Side chains at the interface of a nanobody and a PqqD family protein

A phenylalanine sits on a helix of the target, a PqqD family protein from Sphingomonadales, with nonpolar side chains around it and a run of acidic ones nearby. What should a nanobody offer such a surface? Everything said here about binding, structures and outcomes alike, is computed rather than measured.

The target sequence is: MKLEIESTVSHDDAVIFSDLDNNIVMMNVENGEYYDFDEIASYIWRKLDEPIIIKQLCADLCDAFTVDAATCQADTLEFLDDLLGRKLIVTH

The starting nanobody is: QVQLVESGGGLVQTGGSLRLSCAASGRTEDLYAMGWFRQAPGKEREFVSSITLPFNAKFYANSVKGRFTISRDNAKNTVYLQMNSLKAEDTAVYYCAAVDGSGGPFVRPENVDYWGQGTQVTVSS

Here is the predicted structure of the unmutated complex.
Amino acid sequence: MKLEIESTVSHDDAVIFSDLDNNIVMMNVENGEYYDFDEIASYIWRKLDEPIIIKQLCADLCDAFTVDAATCQADTLEFLDDLLGRKLIVTH
Amino acid sequence: QVQLVESGGGLVQTGGSLRLSCAASGRTEDLYAMGWFRQAPGKEREFVSSITLPFNAKFYANSVKGRFTISRDNAKNTVYLQMNSLKAEDTAVYYCAAVDGSGGPFVRPENVDYWGQGTQVTVSS
């Protein structure tokens, strides 16, 4: 399923993660993969604690970090599609 | 077209360390992720680690958890794999890999767009 800027997403409830200062560490219980998110990826992950429209997430990112708005939107969609394919997030 | 060149492989004793490098060149502006796979003799090529170019999200296979660290030089199209606490089962040819987009999970070799030539890592007892 391909995400759009108007899509609403949040964490998959089954994902186990730990918040370590500015890093999020996760394990996928199905395959045992280990994930380590740096500052910006961790920020995105934390914003998904509650359902959020991707457009709003991009706006929050641009406010929090110095990134070009068009690049931010494209990068965020691509990243969230990746997380969706890994079953780390869900759509609503 | 993207070209990937690995370096840093070699022979090391159990418990030792190695650092692999992979430099990307060519049309790199559309790359989404870079990473590493490995293939031991008689086995299928398996995912080791990857890093996304947007936001530097890092992914690791369970077998290397806590021992391997992937990183990227922002000024260069280069990724590194720091391999610590090496074990005999880490012996393999390590391949740099890259993808143009987030289509399909990077963890599957059939979803990889670009491969390097490979570098041999041998861990002896």
């Amino acid at each position: 399923m391909k995400l759009e800027i108007e899509s609403t997403v949040s964490h998959d409830d089954a994902v186990i993660f730990s918040d370590l200062d500015n890093n999020i560490v996760m394990m996928n219980v199905e395959n045992g993969e280990y994930y380590d998110f740096d500052e910006i990826a961790s920020y995105i992950w934390r914003k998904l604690d509650e359902p959020i429209i991707i457009k709003q997430l991009c706006a929050d990112l641009c406010d929090a970090f110095t990134v070009d708005a068009a690049t931010c939107q494209a990068d965020t969609l691509e990243f969230l599609d990746d997380l969706l394919g890994r079953k780390l997030i869900v759509t609503h | 077209q993207v070209q990937l060149v690995e370096s840093g492989g070699g022979l090391v004793q159990t418990g030792g360390s190695l650092r692999l490098s992979c430099a990307a060149s060519g049309r790199t502006e559309d790359l989404y992720a870079m990473g590493w796979f490995r293939q031991a003799p008689g086995k299928e090529r398996e995912f080791v680690s990857s890093i996304t170019l947007p936001f530097n999200a890092k992914f690791y296979a369970n077998s290397v958890k806590g021992r391997f660290t992937i990183s990227r030089d922002n000024a260069k199209n280069t990724v590194y794999l720091q391999m610590n606490s090496l074990k005999a089962e880490d012996t393999a040819v390590y391949y740099c890999a890259a993808v143009d987009g987030s289509g399909g999970p990077f963890v599957r070799p059939e979803n990889v767009d670009y491969w390097g030539q490979g570098t041999q890592v041998t861990v002896s007892s």

Numbering is sequential along each chain and follows no antibody scheme, and that phenylalanine is the target's F79. It meets the binder's Y32, from CDR1, and F55 and A57, from CDR2. The backbones of binder residues K58 and Y60 pair with a target strand at D36 and Y34, while the binder's F59 lies against target residues Y35, F37 and R86. From CDR3, S102 touches the acidic helix. This design is the running best as we begin.

1. What happens if CDR2 takes P to N at position 54, F to V at 55, N to E at 56 and A to Y at 57? Predicted affinity decreases sharply, and the variant cannot be placed reliably. F55 ordinarily occupies a pocket formed by the target's I40, A41, I44, L61, D75, T76 and F79. Valine may underfill it, and tyrosine may crowd the spot where A57 meets the target's F37 and F79.

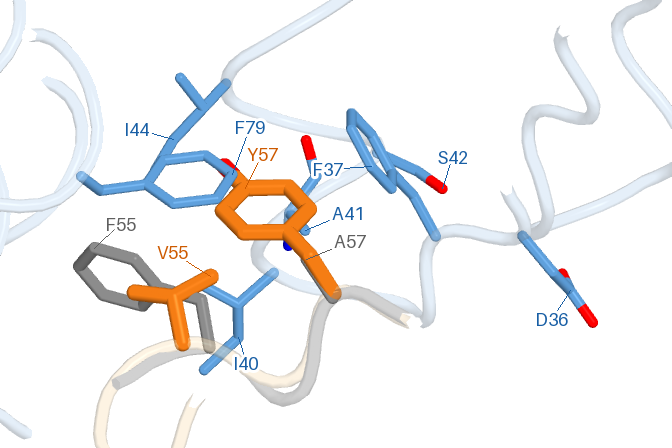
F to V at 55 and A to Y at 57 are laid onto the earlier pose, with old side chains gray, new ones orange and target residues, including F37, I40 and F79, blue. In every panel, a dashed line is a polar contact in that particular model; some don't hold up in repeat predictions, and the text doesn't count them.

2. How about Y to H at position 32, N to S at 56, A to R at 57 and F to Q at 59? This is predicted to impair binding severely. No trustworthy complex emerges, but the original A57 and F59 both touch the target's F37, and polar replacements probably suit that aromatic surface poorly.

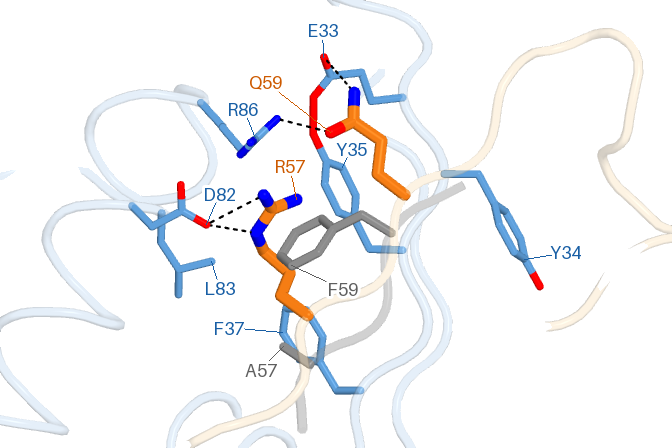
A to R at 57 and F to Q at 59 appear with target residues Y35, F37 and R86.

3. What follows from F to G at position 55 with F to Y at 59? Predicted affinity is far lower, and the binder's placement is uncertain. Glycine leaves no side chain for the pocket, which seems the likelier cause, though the hydroxyl added at 59 could also contribute.

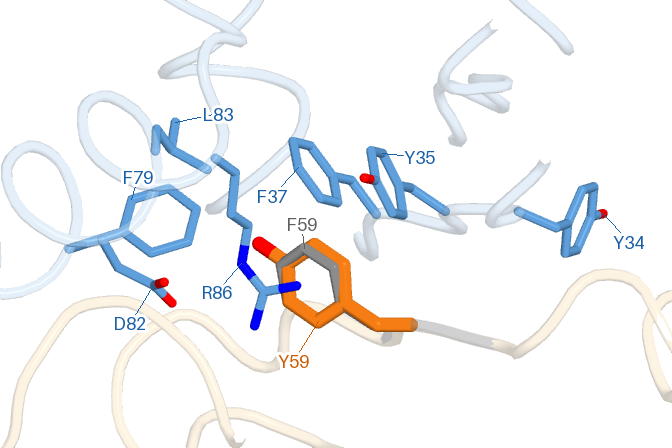
F to Y at 59 is laid onto the earlier pose beside target residues Y35, F37 and R86.

4. What of Y to A at position 32, P to A at 54, F to W at 55 and N to T at 56? The set is predicted to be very harmful and gives no dependable structure. Tryptophan may be too bulky for the space F55 fills, and alanine lacks the ring that Y32 lays against the target's E78, F79 and D82.

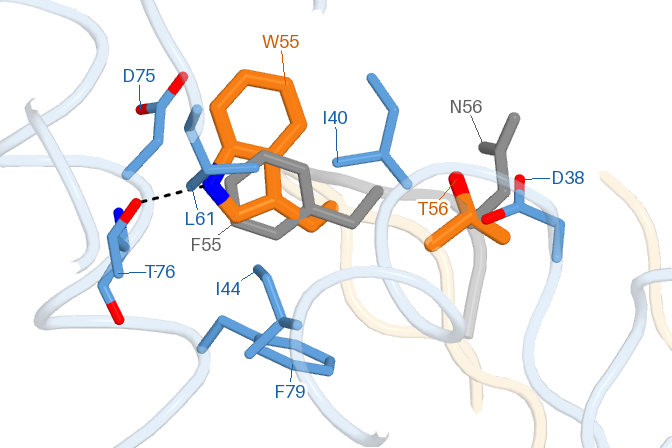
F to W at 55 and N to T at 56 are shown with target residues D38, I40, I44 and F79.

5. How does a variant fare with F to R at position 55, N to W at 56, S to G at 102 and F to P at 106? Predicted affinity decreases greatly. With no settled pose we can only infer why, but burying arginine's charge where F55 meets the target's I40, I44 and L61 should be costly.

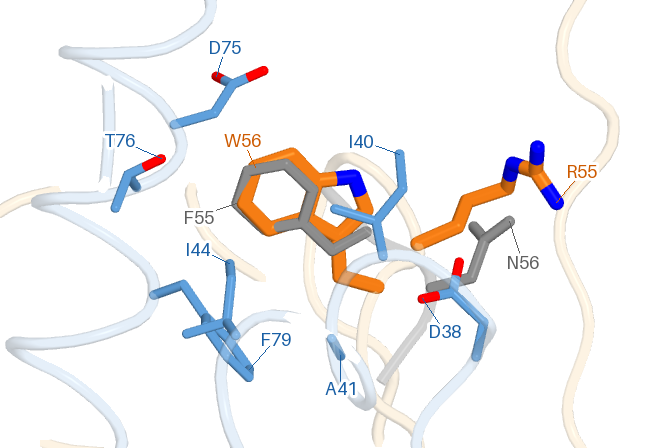
N to W at 56 and F to R at 55 appear among target residues D38, I40, D75 and F79.

6. And if the substitutions are P to A at position 54, N to G at 56, S to G at 102 and G to E at 104? Predicted affinity increases, and all four are carried into the new running best. A54 still touches the target's D75. Where N56 only brushed the target, G56 makes a backbone hydrogen bond with its D38. G102 trades serine's contacts, including a hydrogen bond to the target's E78, for a backbone bond with its D82, and E104 finds no steady partner. Elsewhere, F55 gains a backbone bond with the target's A41, R72 a salt bridge with its D38, and T52 contact with its F79. A more pliable CDR2 may settle closer, though no substitution can be credited alone.

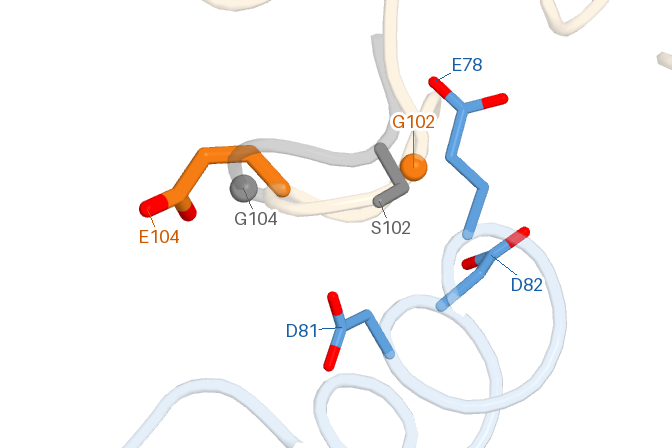
S to G at 102 and G to E at 104 are drawn with target residues E78, D81 and D82.

7. What do S to D at position 50 and F to W at 59 do in CDR2? They are predicted to impair binding greatly. Yet D50 forms a salt bridge with the target's R86, and W59 keeps the old partners while reaching its L83 and L88. The contacts of binder residues T52 and G102 with that helix are lost, so the larger ring may shift the fit. Added contacts need not mean higher predicted affinity.

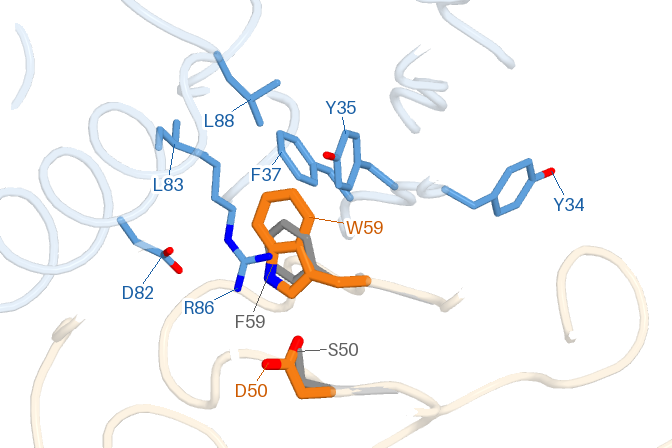
F to W at 59 and S to D at 50 appear with target residues Y35, F37, L83, R86 and L88.

8. What comes of V to Q at position 99 and V to D at 107, both in CDR3? Predicted affinity is higher, and this variant becomes the running best. Position 99 has no steady target contact before or after. V107 grazed the target's E33 and R86, whereas D107 lies against E33, acid beside acid, and G102 loses its bond with the target's D82. These contacts do not explain the gain.

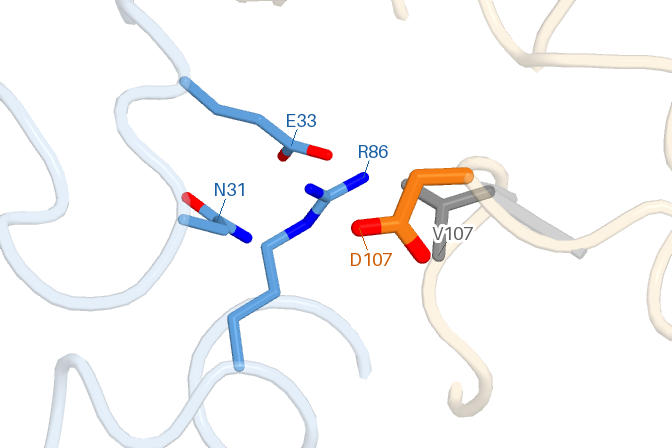
V to D at 107 is shown with target residues N31, E33 and R86.

9. Where do A to P at position 54, G to I at 56, F to P at 59 and F to R at 106 lead? To much lower predicted affinity. R106 gains a salt bridge with the target's D82, and I56 keeps the backbone bond with its D38, so that bond does not require glycine. However, P59 no longer reaches the target's F37, F55 loses its bond with A41, and K58 loses a salt bridge with D38. Proline, which lacks an aromatic ring and fits strands poorly, plausibly disturbs the pairing around position 59.

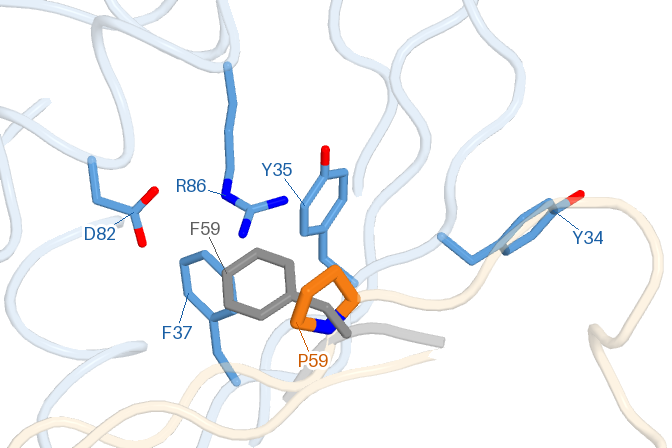
F to P at 59 is drawn beside target residues Y35, F37 and R86.

10. What about F to L at position 55 and D to E at 107? Predicted affinity decreases. L55 keeps the backbone bond with the target's A41 but rests only against I40 and F79, leaving I44, L61, D75 and T76 untouched. E107 remains near the target's E33 and adds a salt bridge with its R86, which apparently cannot make up for the emptier pocket.

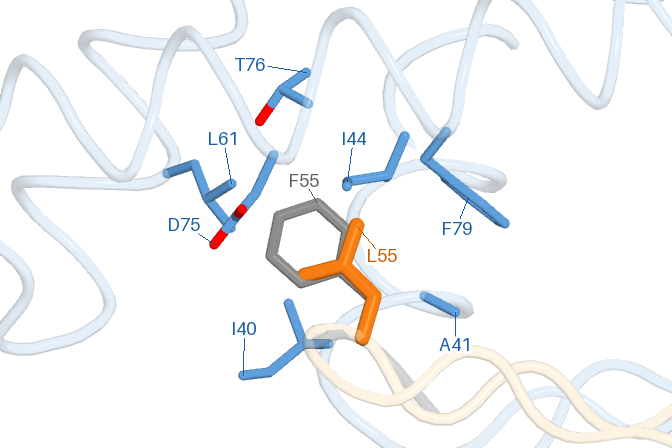
F to L at 55 appears among target residues I40, I44, L61 and F79.

11. How does CDR2 respond to T to N at position 52, F to M at 55, A to I at 57 and K to Y at 58? The combination is predicted to be very harmful, and no reliable pose results. Methionine lacks F55's flat ring, isoleucine needs more room than A57, and tyrosine cannot replace K58's salt bridge with the target's D38. Any of these could matter.

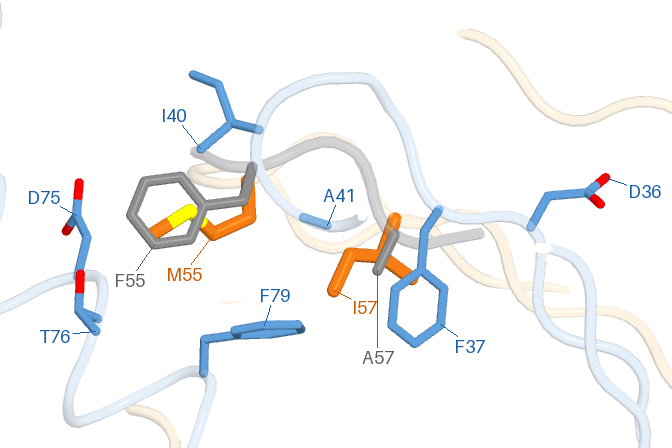
F to M at 55 and A to I at 57 are shown with target residues F37, I40 and F79.

12. What would you expect from A to V at position 57 and K to R at 58? Predicted affinity is lower. V57 touches the target's F37 and F79, as alanine does, and R58 keeps the strand pairing while moving its salt bridge from the target's D38 to D36. Meanwhile F55 loses its hold on the target's A41 and L61, suggesting that added bulk nearby lifts the ring partly out of its pocket.

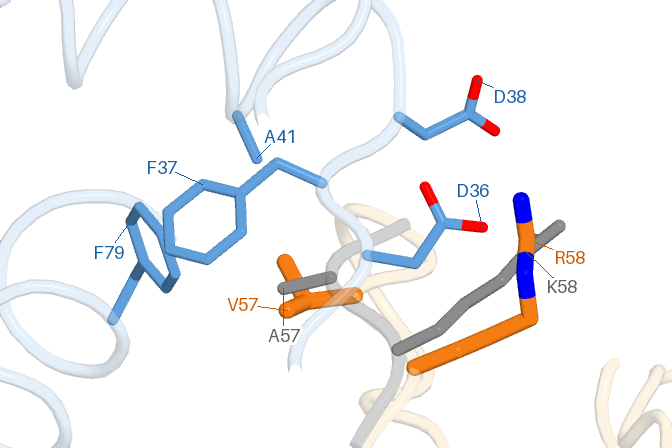
K to R at 58 and A to V at 57 appear with target residues D36, F37, D38 and F79.

13. And from Y to W at position 32 with A to F at 57? Predicted affinity decreases steeply, leaving no credible model of the complex. Both original residues touch the target's F79, so enlarging them together may overcrowd it.

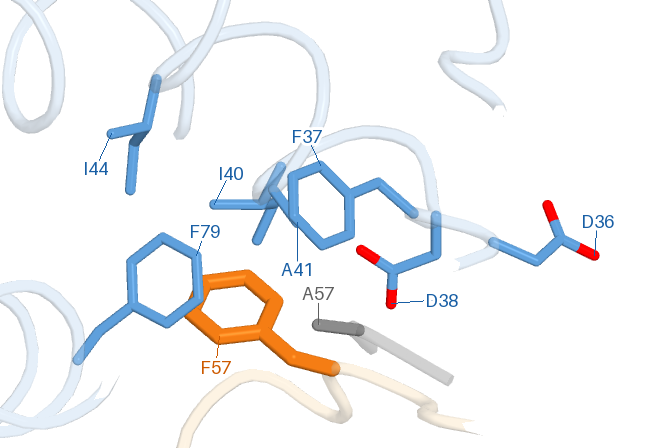
A to F at 57 is drawn with target residues F37, A41 and F79.

14. What is the effect of Y to K at position 32, F to N at 55, A to L at 57 and D to Q at 107? It is predicted to impair binding severely, and the pose is unresolved. Lysine might seem suited to the acidic helix, but it gives up Y32's ring against the target's F79, while asparagine is probably too small and polar to stand in for F55.

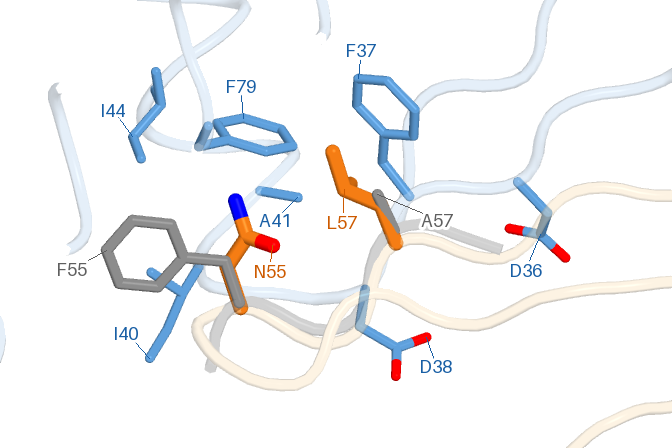
F to N at 55 and A to L at 57 are laid onto the earlier pose with target residues F37, I40, I44 and F79.

15. What happens with Y to H at position 32, A to S at 54, A to P at 57 and E to I at 104? Predicted affinity is far lower, and the binder finds no convincing position even though F55 remains. Proline may distort the backbone between G56 and K58, which bond with the target's D38 and D36, and replacing Y32 may add to the cost.

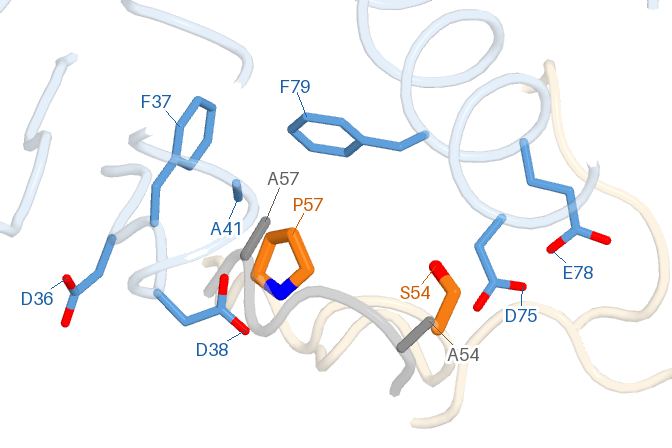
A to P at 57 and A to S at 54 appear with target residues F37, D38, D75 and F79.

16. How do Y to F at position 32 and G to S at 102 compare with the running best? They are predicted to be harmful. F32 still lies against the target's E78, F79 and D82 but has no hydroxyl to bond with D82. S102 regains its hydrogen bond to the backbone of the target's E78. The missing hydroxyl is a plausible cause, although undoing the glycine could count too.

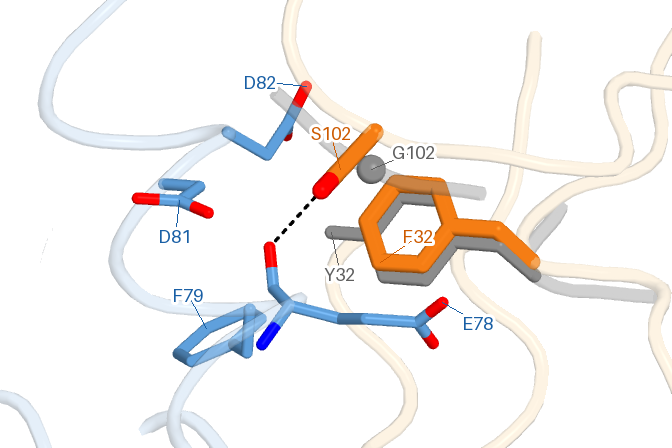
Y to F at 32 and G to S at 102 are shown with target residues E78, F79 and D82.

17. What about Y to A at position 32 and G to D at 103? Predicted affinity decreases greatly. Of tyrosine's target partners, A32 keeps only E78. G103 skimmed the acidic helix, whereas D103 only grazes the target's M1, perhaps because like charges repel. The disturbance extends to CDR2, where F55 and G56 lose their backbone bonds to the target.

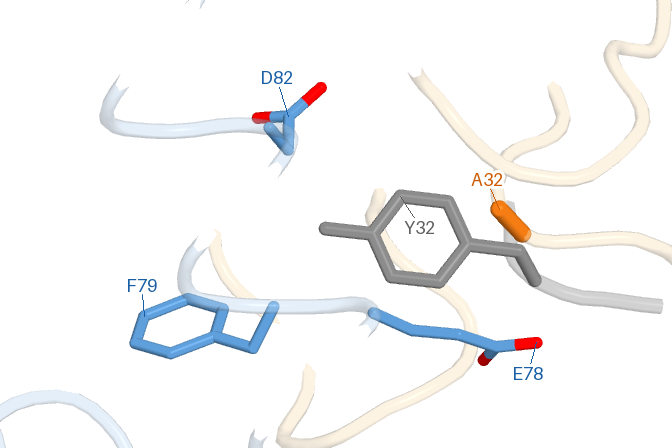
Y to A at 32 is drawn beside target residues E78, F79 and D82.

18. What follows from D to L at position 100 and P to G at 105? The pair is predicted to be harmless but no real help, so the running best stays. Position 100 only brushes the target's E78 either way. G105 gives up proline's contact with the target's G85 and R86, while G102 recovers its backbone bond with D82. These changes may offset each other, or each may count for little.

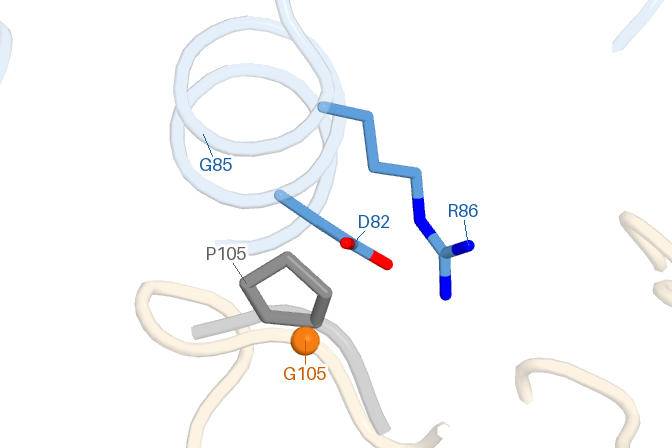
P to G at 105 appears with target residues D82, G85 and R86.

19. How does a variant with Y to H at position 32 and F to L at 59 fare? Its predicted affinity is much lower. H32 touches only the target's E78, losing F79 and the hydrogen bond to D82. L59 meets the target's E33, Y34 and Y35 but leaves F37 and R86. F55 also loses its backbone bond and P105 its contact with the target's R86, so the smaller side chains seem to loosen the wider interface.

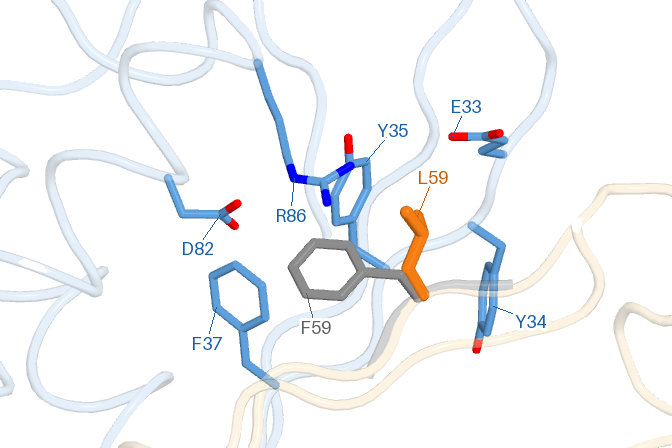
F to L at 59 is shown with target residues E33, Y35, F37 and R86.

The best design overall is variant 8, with predicted affinity far higher than the start and a confidently modelled interface. It carries P to A at position 54, N to G at 56, V to Q at 99, S to G at 102, G to E at 104 and V to D at 107.

Its sequence is: QVQLVESGGGLVQTGGSLRLSCAASGRTEDLYAMGWFRQAPGKEREFVSSITLAFGAKFYANSVKGRFTISRDNAKNTVYLQMNSLKAEDTAVYYCAAQDGGGEPFDRPENVDYWGQGTQVTVSS

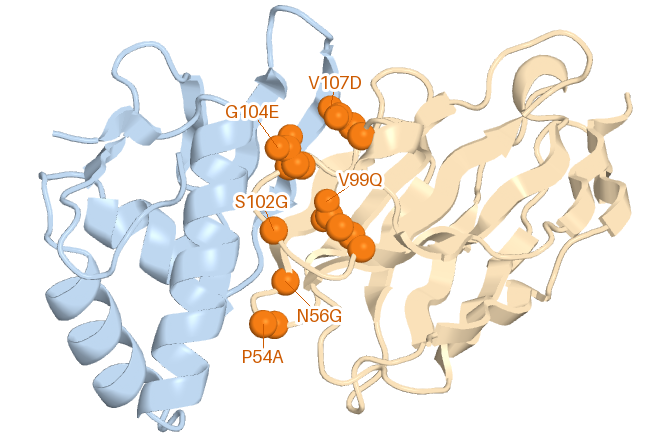
The whole final complex has the target in pale blue and the binder in pale orange, with side chains that differ from the start as orange spheres.

So what does this target want from a binder? Every variant combines substitutions, so each preference is an inference. The predictions favor phenylalanine at binder position 55, filling the pocket beside the target's F79, and phenylalanine at 59, spanning its Y35, F37 and R86. They favor tyrosine at 32, with a ring for the helix and a hydroxyl for the target's D82, and a small alanine at 57. Around these, the favored binder has compact residues at 54 and 56, backbone bonds from G56, K58 and Y60 to the target's D38, D36 and Y34, and the positive charges of K58 and R72 beside its D38.

The predictions argue against resizing the aromatic anchors, putting polar side chains at 55, adding bulk at 57, or placing proline at 57 or 59. New salt bridges at the rim do not rescue variants that alter this core. CDR3 appears to leave the most room for change, although its contacts are a poor guide to which substitutions are predicted to help.